Target sequence, peptide deformylase from Fusobacterium nucleatum subsp. nucleatum: MVYKIKKYGEDVLKQIAKEVELSEINDEFRQFLDDMVETMYETDGVGLAAPQIGVSKRIFVCDDGNGVLRKVINPIIVPLTEETQEFEEGCLSVPGIYKKVERPKRVLLKYLNEYGKEVEEIAENFLAVVVQHENDHLDGILFIEKISPMAKRLIAKKLANIKKETKRIKEENE

Starting design, a 71-residue minibinder: NEEDEERAKLRRRLREEFGIMFRRRRKHGDAGSNKESALRMAKRLWNYFHFPPFDDLDEFLEFVEEVWAEQ

Co-folded model of the target and the binder:
Amino acid sequence: MVYKIKKYGEDVLKQIAKEVELSEINDEFRQFLDDMVETMYETDGVGLAAPQIGVSKRIFVCDDGNGVLRKVINPIIVPLTEETQEFEEGCLSVPGIYKKVERPKRVLLKYLNEYGKEVEEIAENFLAVVVQHENDHLDGILFIEKISPMAKRLIAKKLANIKKETKRIKEENE
Amino acid sequence: NEEDEERAKLRRRLREEFGIMFRRRRKHGDAGSNKESALRMAKRLWNYFHFPPFDDLDEFLEFVEEVWAEQ
């Protein structure tokens, strides 16, 4: 199943997502994770957070190009260095906007896998950016909140237009 | 000029990052170890990051192909 991506202006994108209880992690839940992965690939993404498909749960999936697909439940991310890296980031929920974001270069990622087992790994390079970006979604934070004040001013009109379009589409479907 | 130097610096950084990624993919074997798989993944990264030193997807994919061949 391929989900529709929620766009800037949707309330779910601003919510702090709820933790998943171990009792929720069953075969139906694993099918939901597979549907998220399908949605991520069908939208040509490298990451997708559950709030982006309207589910306010602490879940994301990602594939950063190193051949490892991750299905991440209840992540905890801890910076391991003060060194930062900078990439222009984009987001399926904020179409047409790419801006520089500075993030810790290396983080510790702790999470439950799709069977409820603990996983701990160090994320660096692209993976570090992806997991931090997706984890921000779980805290109701979009990447446009982490760009420079100058960049925020430059995109203000584009953001207003996206939000207006989001409300128009939502009203048409109701 | 400063803009050209910044683009060259970013291009060198991306060469390192993709080089690391492609060496890891070759180590893992079957899954994603060929050029076509690497290019598909690079397209997805382009949609996510949008790498400014490149004017369009075609230029970016030429770069990615160069990096792949160097590994």

The site on the target combines a largely nonpolar helical surface (Phe126, Val129, Val130 and His133) with a strand running from Gln85 to Glu89. Loops contribute Asp44 to Val46, Asp63 to Asn66, Gly90, Tyr98 and Asn125. All structures and outcomes here are computed rather than measured, so every effect on binding is a prediction. Each trial is made from, and compared with, the best design so far, called the baseline.

Trial 1 makes the swap F51L in a binder loop, and the modelled interface deteriorates. Leucine keeps the position hydrophobic but gives up the aromatic ring. Neither design can be placed reliably on the target, so contacts cannot explain the difference. The starting design remains the baseline.

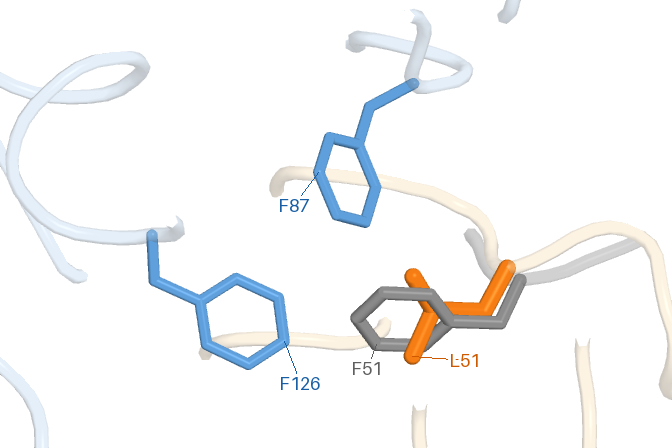
F51L near target Phe87 and Phe126, with the old side chain in gray, the new one in orange and target residues in blue. Dashes in these pictures mark polar contacts in a single prediction; the text follows the consensus of the predictions, so the two can differ.

Trial 2 tries Y48F in the binder's second helix. The modelled interface improves, and this becomes the baseline. Where the tyrosine design had no dependable placement, binder Phe48 now sits against target Val46, Val129, Val130 and His133, and its backbone forms a hydrogen bond with that of target Gly90. Only a hydroxyl has been removed, which suggests that this mostly nonpolar pocket has no room or no good partner for it.

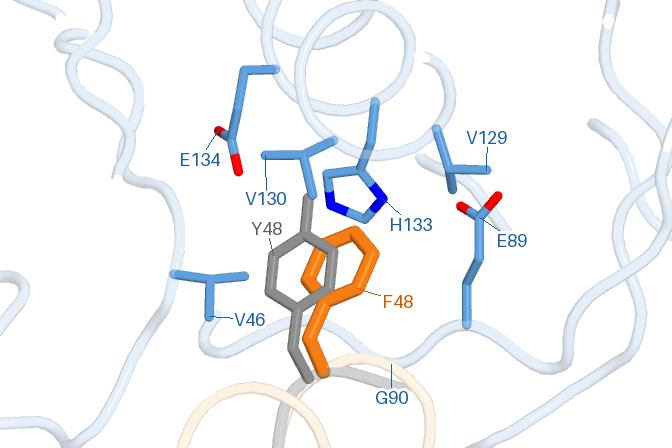
Y48F among target Val46, Gly90, Val129, Val130 and His133.

With F48I in trial 3, the modelled interface deteriorates sharply. The ring that lay between target Val46 and the helical surface is gone, and the binder no longer docks convincingly. Hydrophobicity alone seems insufficient: isoleucine is shorter and branches near the backbone, so it probably cannot fill the same space.

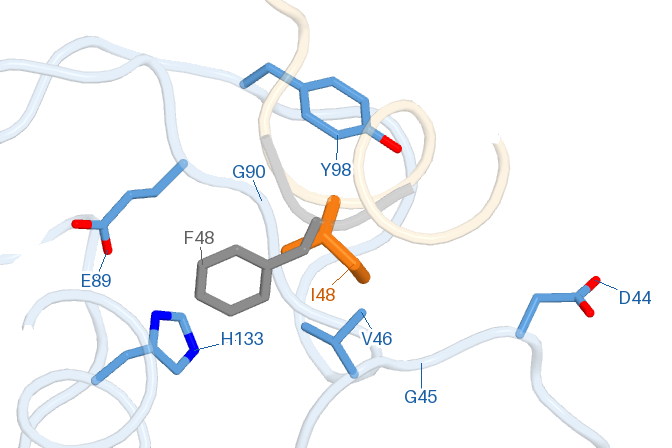
F48I with target Val46, Glu89, Gly90, Tyr98 and His133.

Trial 4 reverses a charge in the binder's first helix with R13E, leaving the modelled interface about the same. Binder Arg13 hydrogen-bonds to target Gln85 and rests on Phe87, whereas Glu13 has no lasting contact. Elsewhere, binder Met41 gains contact with target Asp64 and binder Arg24 loses target Asn66. The Arg13 contacts appear dispensable or offset, and the swap is not kept.

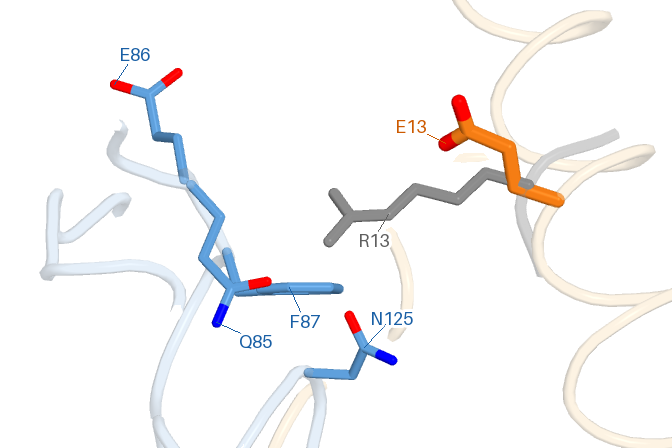
R13E beside target Gln85, Glu86, Phe87 and Asn125.

Trial 5 combines E17F/L45M, and the modelled interface deteriorates badly. In the baseline, Glu17 on the binder's first helix hydrogen-bonds to target Asn125 and lies against it and Phe126, while Leu45 on the second helix touches target Val46 and Phe126. The variant has no reliable placement. A bulky ring or a longer, more flexible methionine could disturb this packing, but the two effects cannot be separated.

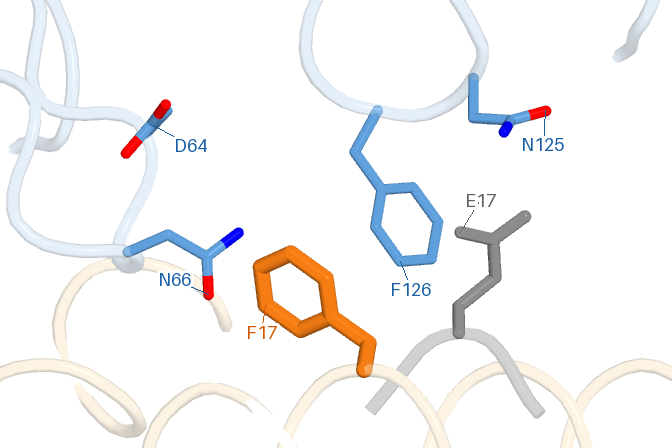
E17F with target Asp64, Asn66, Asn125 and Phe126.

The modelled interface holds steady under L14F/P52N in trial 6. On the binder's first helix, Leu14 touches target Phe126, and Phe14 reaches target Phe87 as well. In the binder loop, Asn52 meets target Glu88 as proline did. The added aromatic contact brings no net predicted gain in this pairing, so the baseline stands.

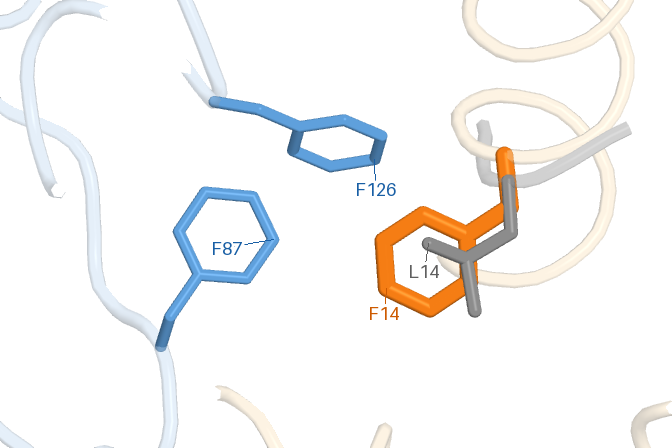
L14F next to target Phe87 and Phe126.

In trial 7, L45A causes a large deterioration in the modelled interface. Binder Leu45 spans target Val46 and Phe126; with only a methyl group there, the binder finds no clear position. Since this swap comes alone, it shows that Leu45 matters, probably by filling the space between those nonpolar residues, though it may also support the binder's own fold.

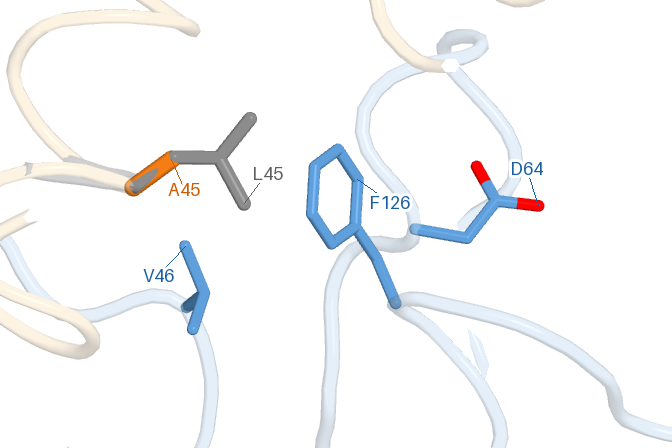
L45A with target Val46, Asp64 and Phe126.

Trial 8 tests F48L, and the modelled interface deteriorates steeply. The fit of binder Phe48 against target Val46, Val129, Val130 and His133 gives way to an uncertain placement. Leucine branches farther out than isoleucine yet shares its fate. Together with the tyrosine result, this suggests that the pocket prefers a flat aromatic ring without a polar tip.

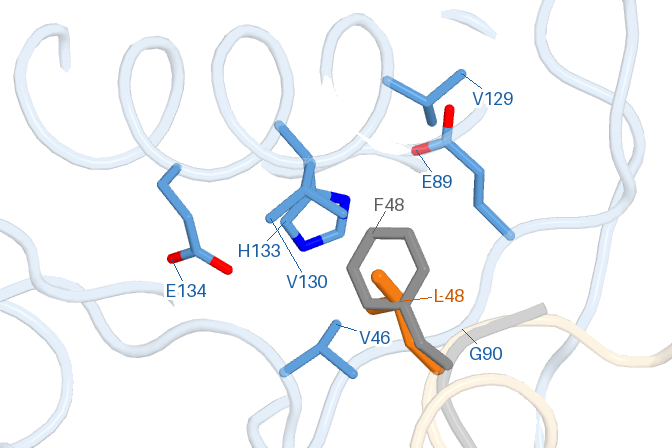
F48L among target Val46, Val129, Val130 and His133.

Trial 9 puts H50V in the loop after the binder's second helix; the modelled interface deteriorates and the swap is dropped. Both histidine and valine lie against target Tyr98, so the contacts do not explain the loss. One possibility is that valine's branching near the backbone suits this loop poorly.

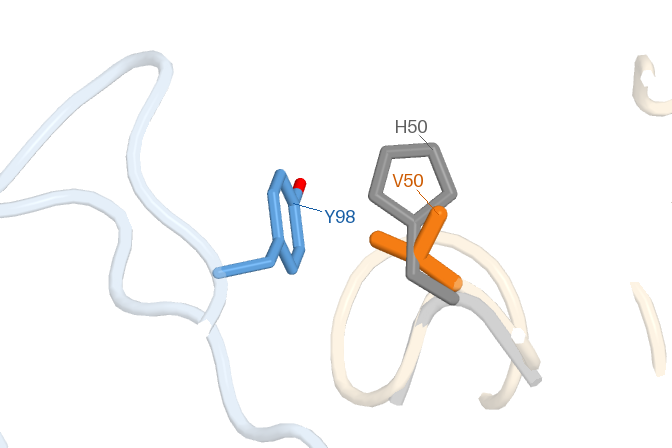
H50V beside target Tyr98.

E17I, in trial 10, makes little difference to the modelled interface. Binder Ile17 still rests against target Asn125 and Phe126 but cannot make glutamate's hydrogen bond to Asn125. A salt bridge between binder Lys43 and target Asp44 also disappears. Nonpolar packing may compensate for those losses. The baseline retains Glu17.

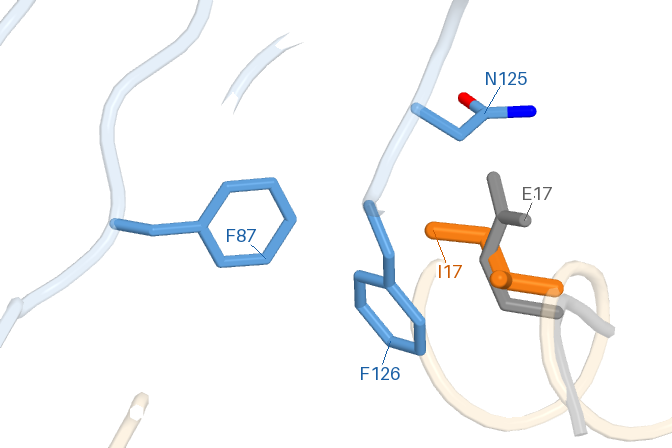
E17I with target Phe87, Asn125 and Phe126.

Trial 11 introduces M21K in the binder's first helix, and the modelled interface deteriorates severely. Binder Met21 lies across target Gly65, Asn66 and Phe126, whereas the lysine variant cannot be docked with confidence. Lysine is similarly long and flexible, so the likely problem is its charge, which is costly to pull away from water into a packed surface.

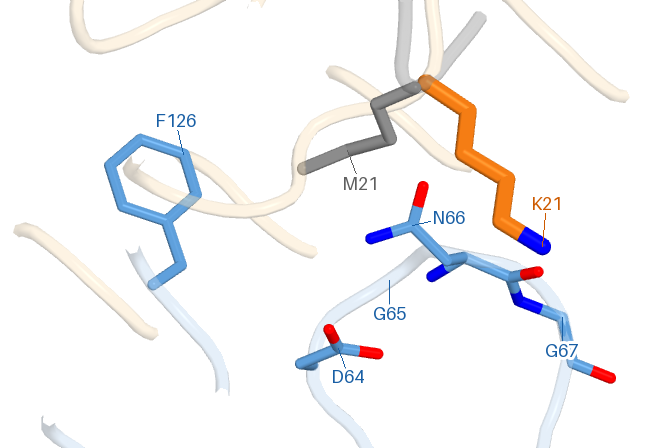
M21K laid onto the baseline's pose, near target Gly65, Asn66 and Phe126.

For L14P/F48R in trial 12, the modelled interface deteriorates greatly. No dependable placement remains to preserve the contact of binder Leu14 with target Phe126 or the pocket contacts of binder Phe48. Proline tends to break a helix, and arginine brings charge into a mostly nonpolar pocket. Either could be responsible.

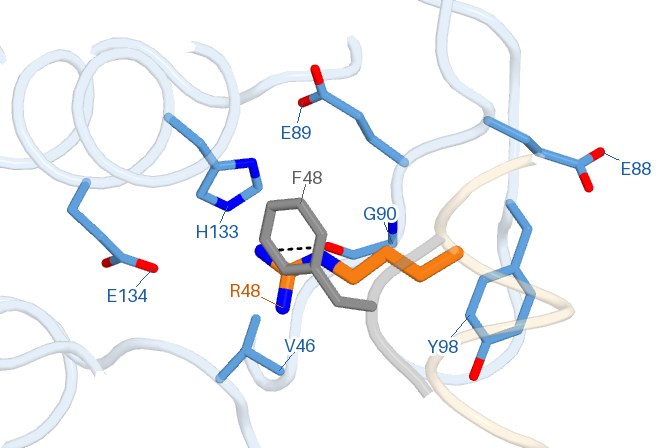
F48R among target Val46, Glu88, Glu89, His133 and Glu134.

Trial 13 pairs F49Y/P52H, with a marked deterioration of the modelled interface. Phe49, on the binder's second helix, normally nestles among target Phe87, Phe126, Val129 and Val130, while binder Pro52 touches target Glu88. The variant's placement is unresolved. A hydroxyl in that hydrophobic cluster is a plausible cause, echoing position 48, but the histidine cannot be ruled out.

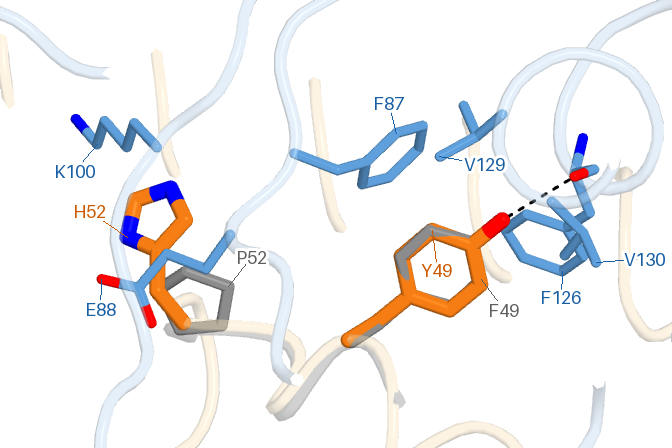
F49Y/P52H with target Phe87, Glu88, Phe126, Val129 and Val130.

Trial 14 makes R25Y/M41A. The modelled interface improves, and both swaps enter the baseline. On the binder's first helix, Tyr25 keeps arginine's hydrogen bond to the backbone of target Gly65 and adds packing against that residue. On the second helix, Met41 touched target Val46, Asp63 and Gly65, whereas Ala41 only grazes Gly65.

The neighbours change too. Binder Arg24 gains a hydrogen bond to the target backbone at Asn66, and binder Arg44 does so at Gly45 and Asp63, while binder Met21 loses touch with target Phe126. Trimming methionine may let the arginines approach these loops, and a flat ring may suit the surface of a glycine, but neither swap can be credited alone.

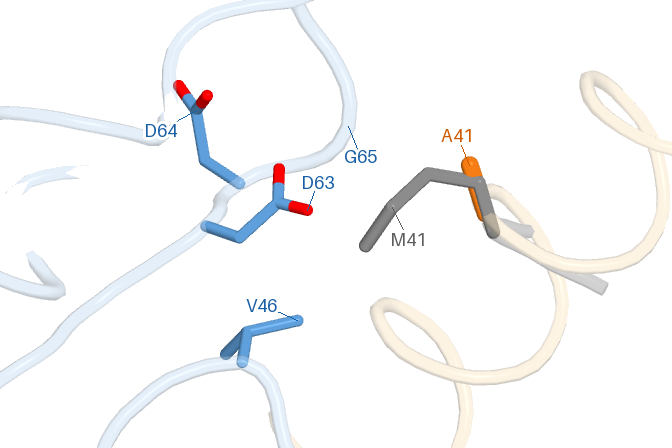
M41A near target Val46, Asp63, Asp64 and Gly65.

With H50G/P52S in trial 15, the modelled interface improves, and the pair is carried forward. Binder His50 and Pro52 lay against target Tyr98 and Glu88, respectively; Gly50 and Ser52 only brush them. Lighter contact does not itself explain a gain. A more flexible loop might let the neighbouring binder phenylalanines settle better, though each swap's share is unknown.

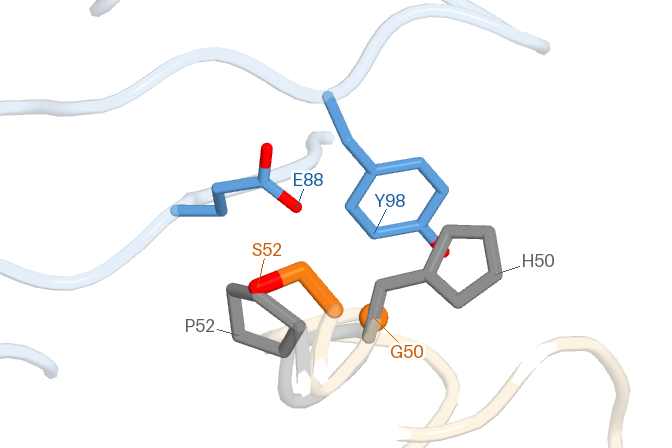
H50G/P52S beside target Glu88 and Tyr98.

Trial 16, D58E in the binder's third helix, leaves the modelled interface essentially unchanged. Neither acidic side chain makes a persistent contact with the target. Binder Arg13 no longer sits close to the like-charged target Lys105, but this brings no evident benefit, and the swap is set aside.

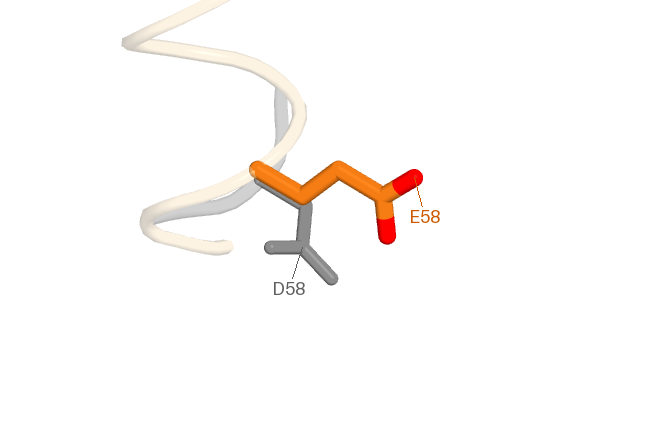
D58E, with no target residue close enough to be drawn.

In trial 17, E17L improves the modelled interface and joins the baseline. By this stage binder Glu17 touches target Asn125 and Phe126 without its earlier hydrogen bond. Leucine keeps both contacts, presumably offering the aromatic ring a better partner than a carboxylate does. Isoleucine's neutral result may reflect its different shape, its lower helix propensity or the earlier baseline, where there was still a hydrogen bond to lose.

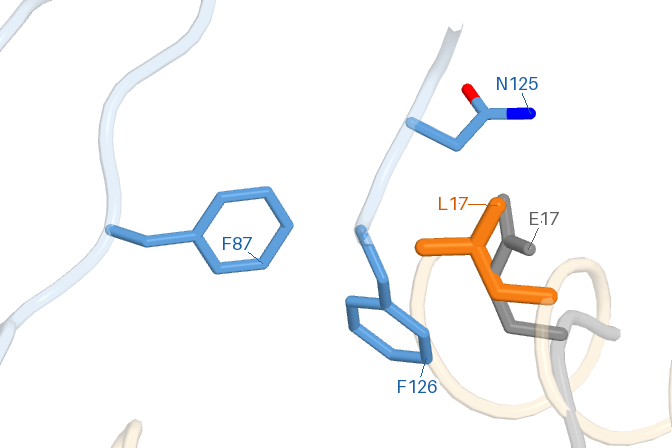
E17L with target Phe87, Asn125 and Phe126.

Trial 18 applies L45H/G50I, and the modelled interface deteriorates sharply. In the baseline, binder Leu45 contacts target Val46, Asp64 and Phe126, and binder Gly50 skims target Tyr98; the variant has no trustworthy placement. Histidine adds polarity at a hydrophobic contact, and isoleucine puts valine-like branching in the loop. Both are suspect, given the earlier single swaps, and neither is kept.

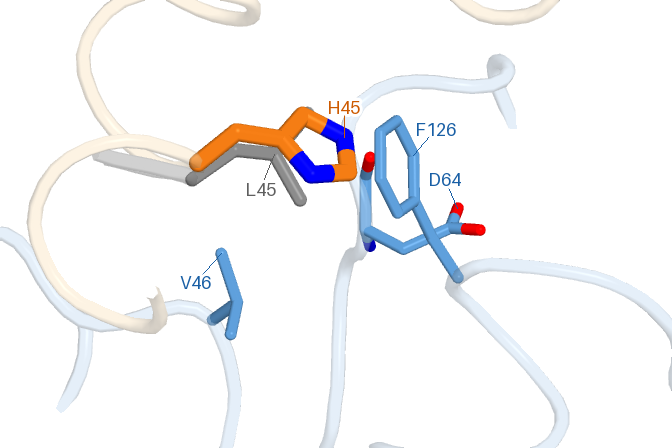
L45H laid onto the baseline's pose, near target Val46, Asp64 and Phe126.

The best design overall comes from trial 17 and carries E17L/R25Y/M41A/Y48F/H50G/P52S. Its modelled interface is confidently placed and greatly improved over the start.

Final sequence: NEEDEERAKLRRRLRELFGIMFRRYRKHGDAGSNKESALRAAKRLWNFFGFSPFDDLDEFLEFVEEVWAEQ

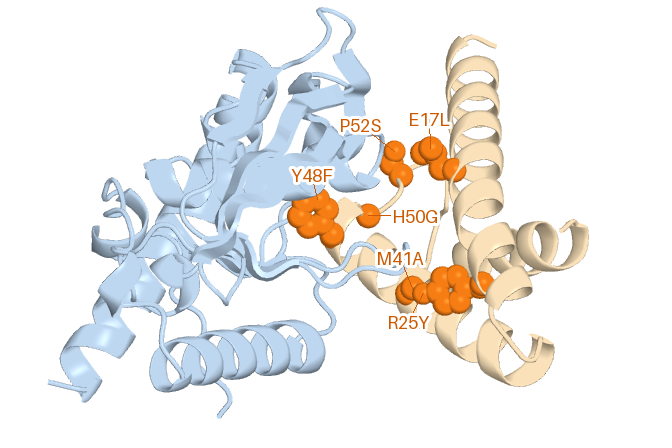
The whole final complex, with the target in pale blue, the binder in pale orange and side chains that differ from the start as orange spheres.

The predictions favor a hydrophobic core presented by the binder's second helix. The clearest preference is for phenylalanine at position 48, against target Val46, Glu89, Val129, Val130 and His133, with a backbone hydrogen bond to Gly90. Binder Leu45 supplies the reach to span target Val46 and Phe126, and binder Phe49 covers target Phe87, Phe126 and Val129. Binder Leu14, Leu17, Phe18 and Phe51 complete the nonpolar cluster around target Phe126, while binder Met21 offers an uncharged surface to target Gly65 and Asn66.

Around that core, the favored design bonds to the backbone of the target's loops through binder Arg24, Tyr25, Arg44 and Asn47. Salt bridges join binder Arg44 to target Asp63 and binder Glu6 to target Lys100, though neither is tested directly. Binder Tyr25 with Ala41, and Gly50 with Ser52, are supported only as pairs.

The predictions argue against tyrosine, leucine or isoleucine at binder position 48, alanine at 45, lysine at 21 and valine at 50. Leucine at 51 is also disfavored, although it is tested only in a design without a reliable placement. Proline at 14, phenylalanine at 17, methionine or histidine at 45, arginine at 48, tyrosine at 49, isoleucine at 50 and histidine at 52 warrant caution on paired evidence alone. Overall, the models favor closely fitting nonpolar side chains at the centre, hydrogen bonds at the rim and small residues at loop positions 50 and 52.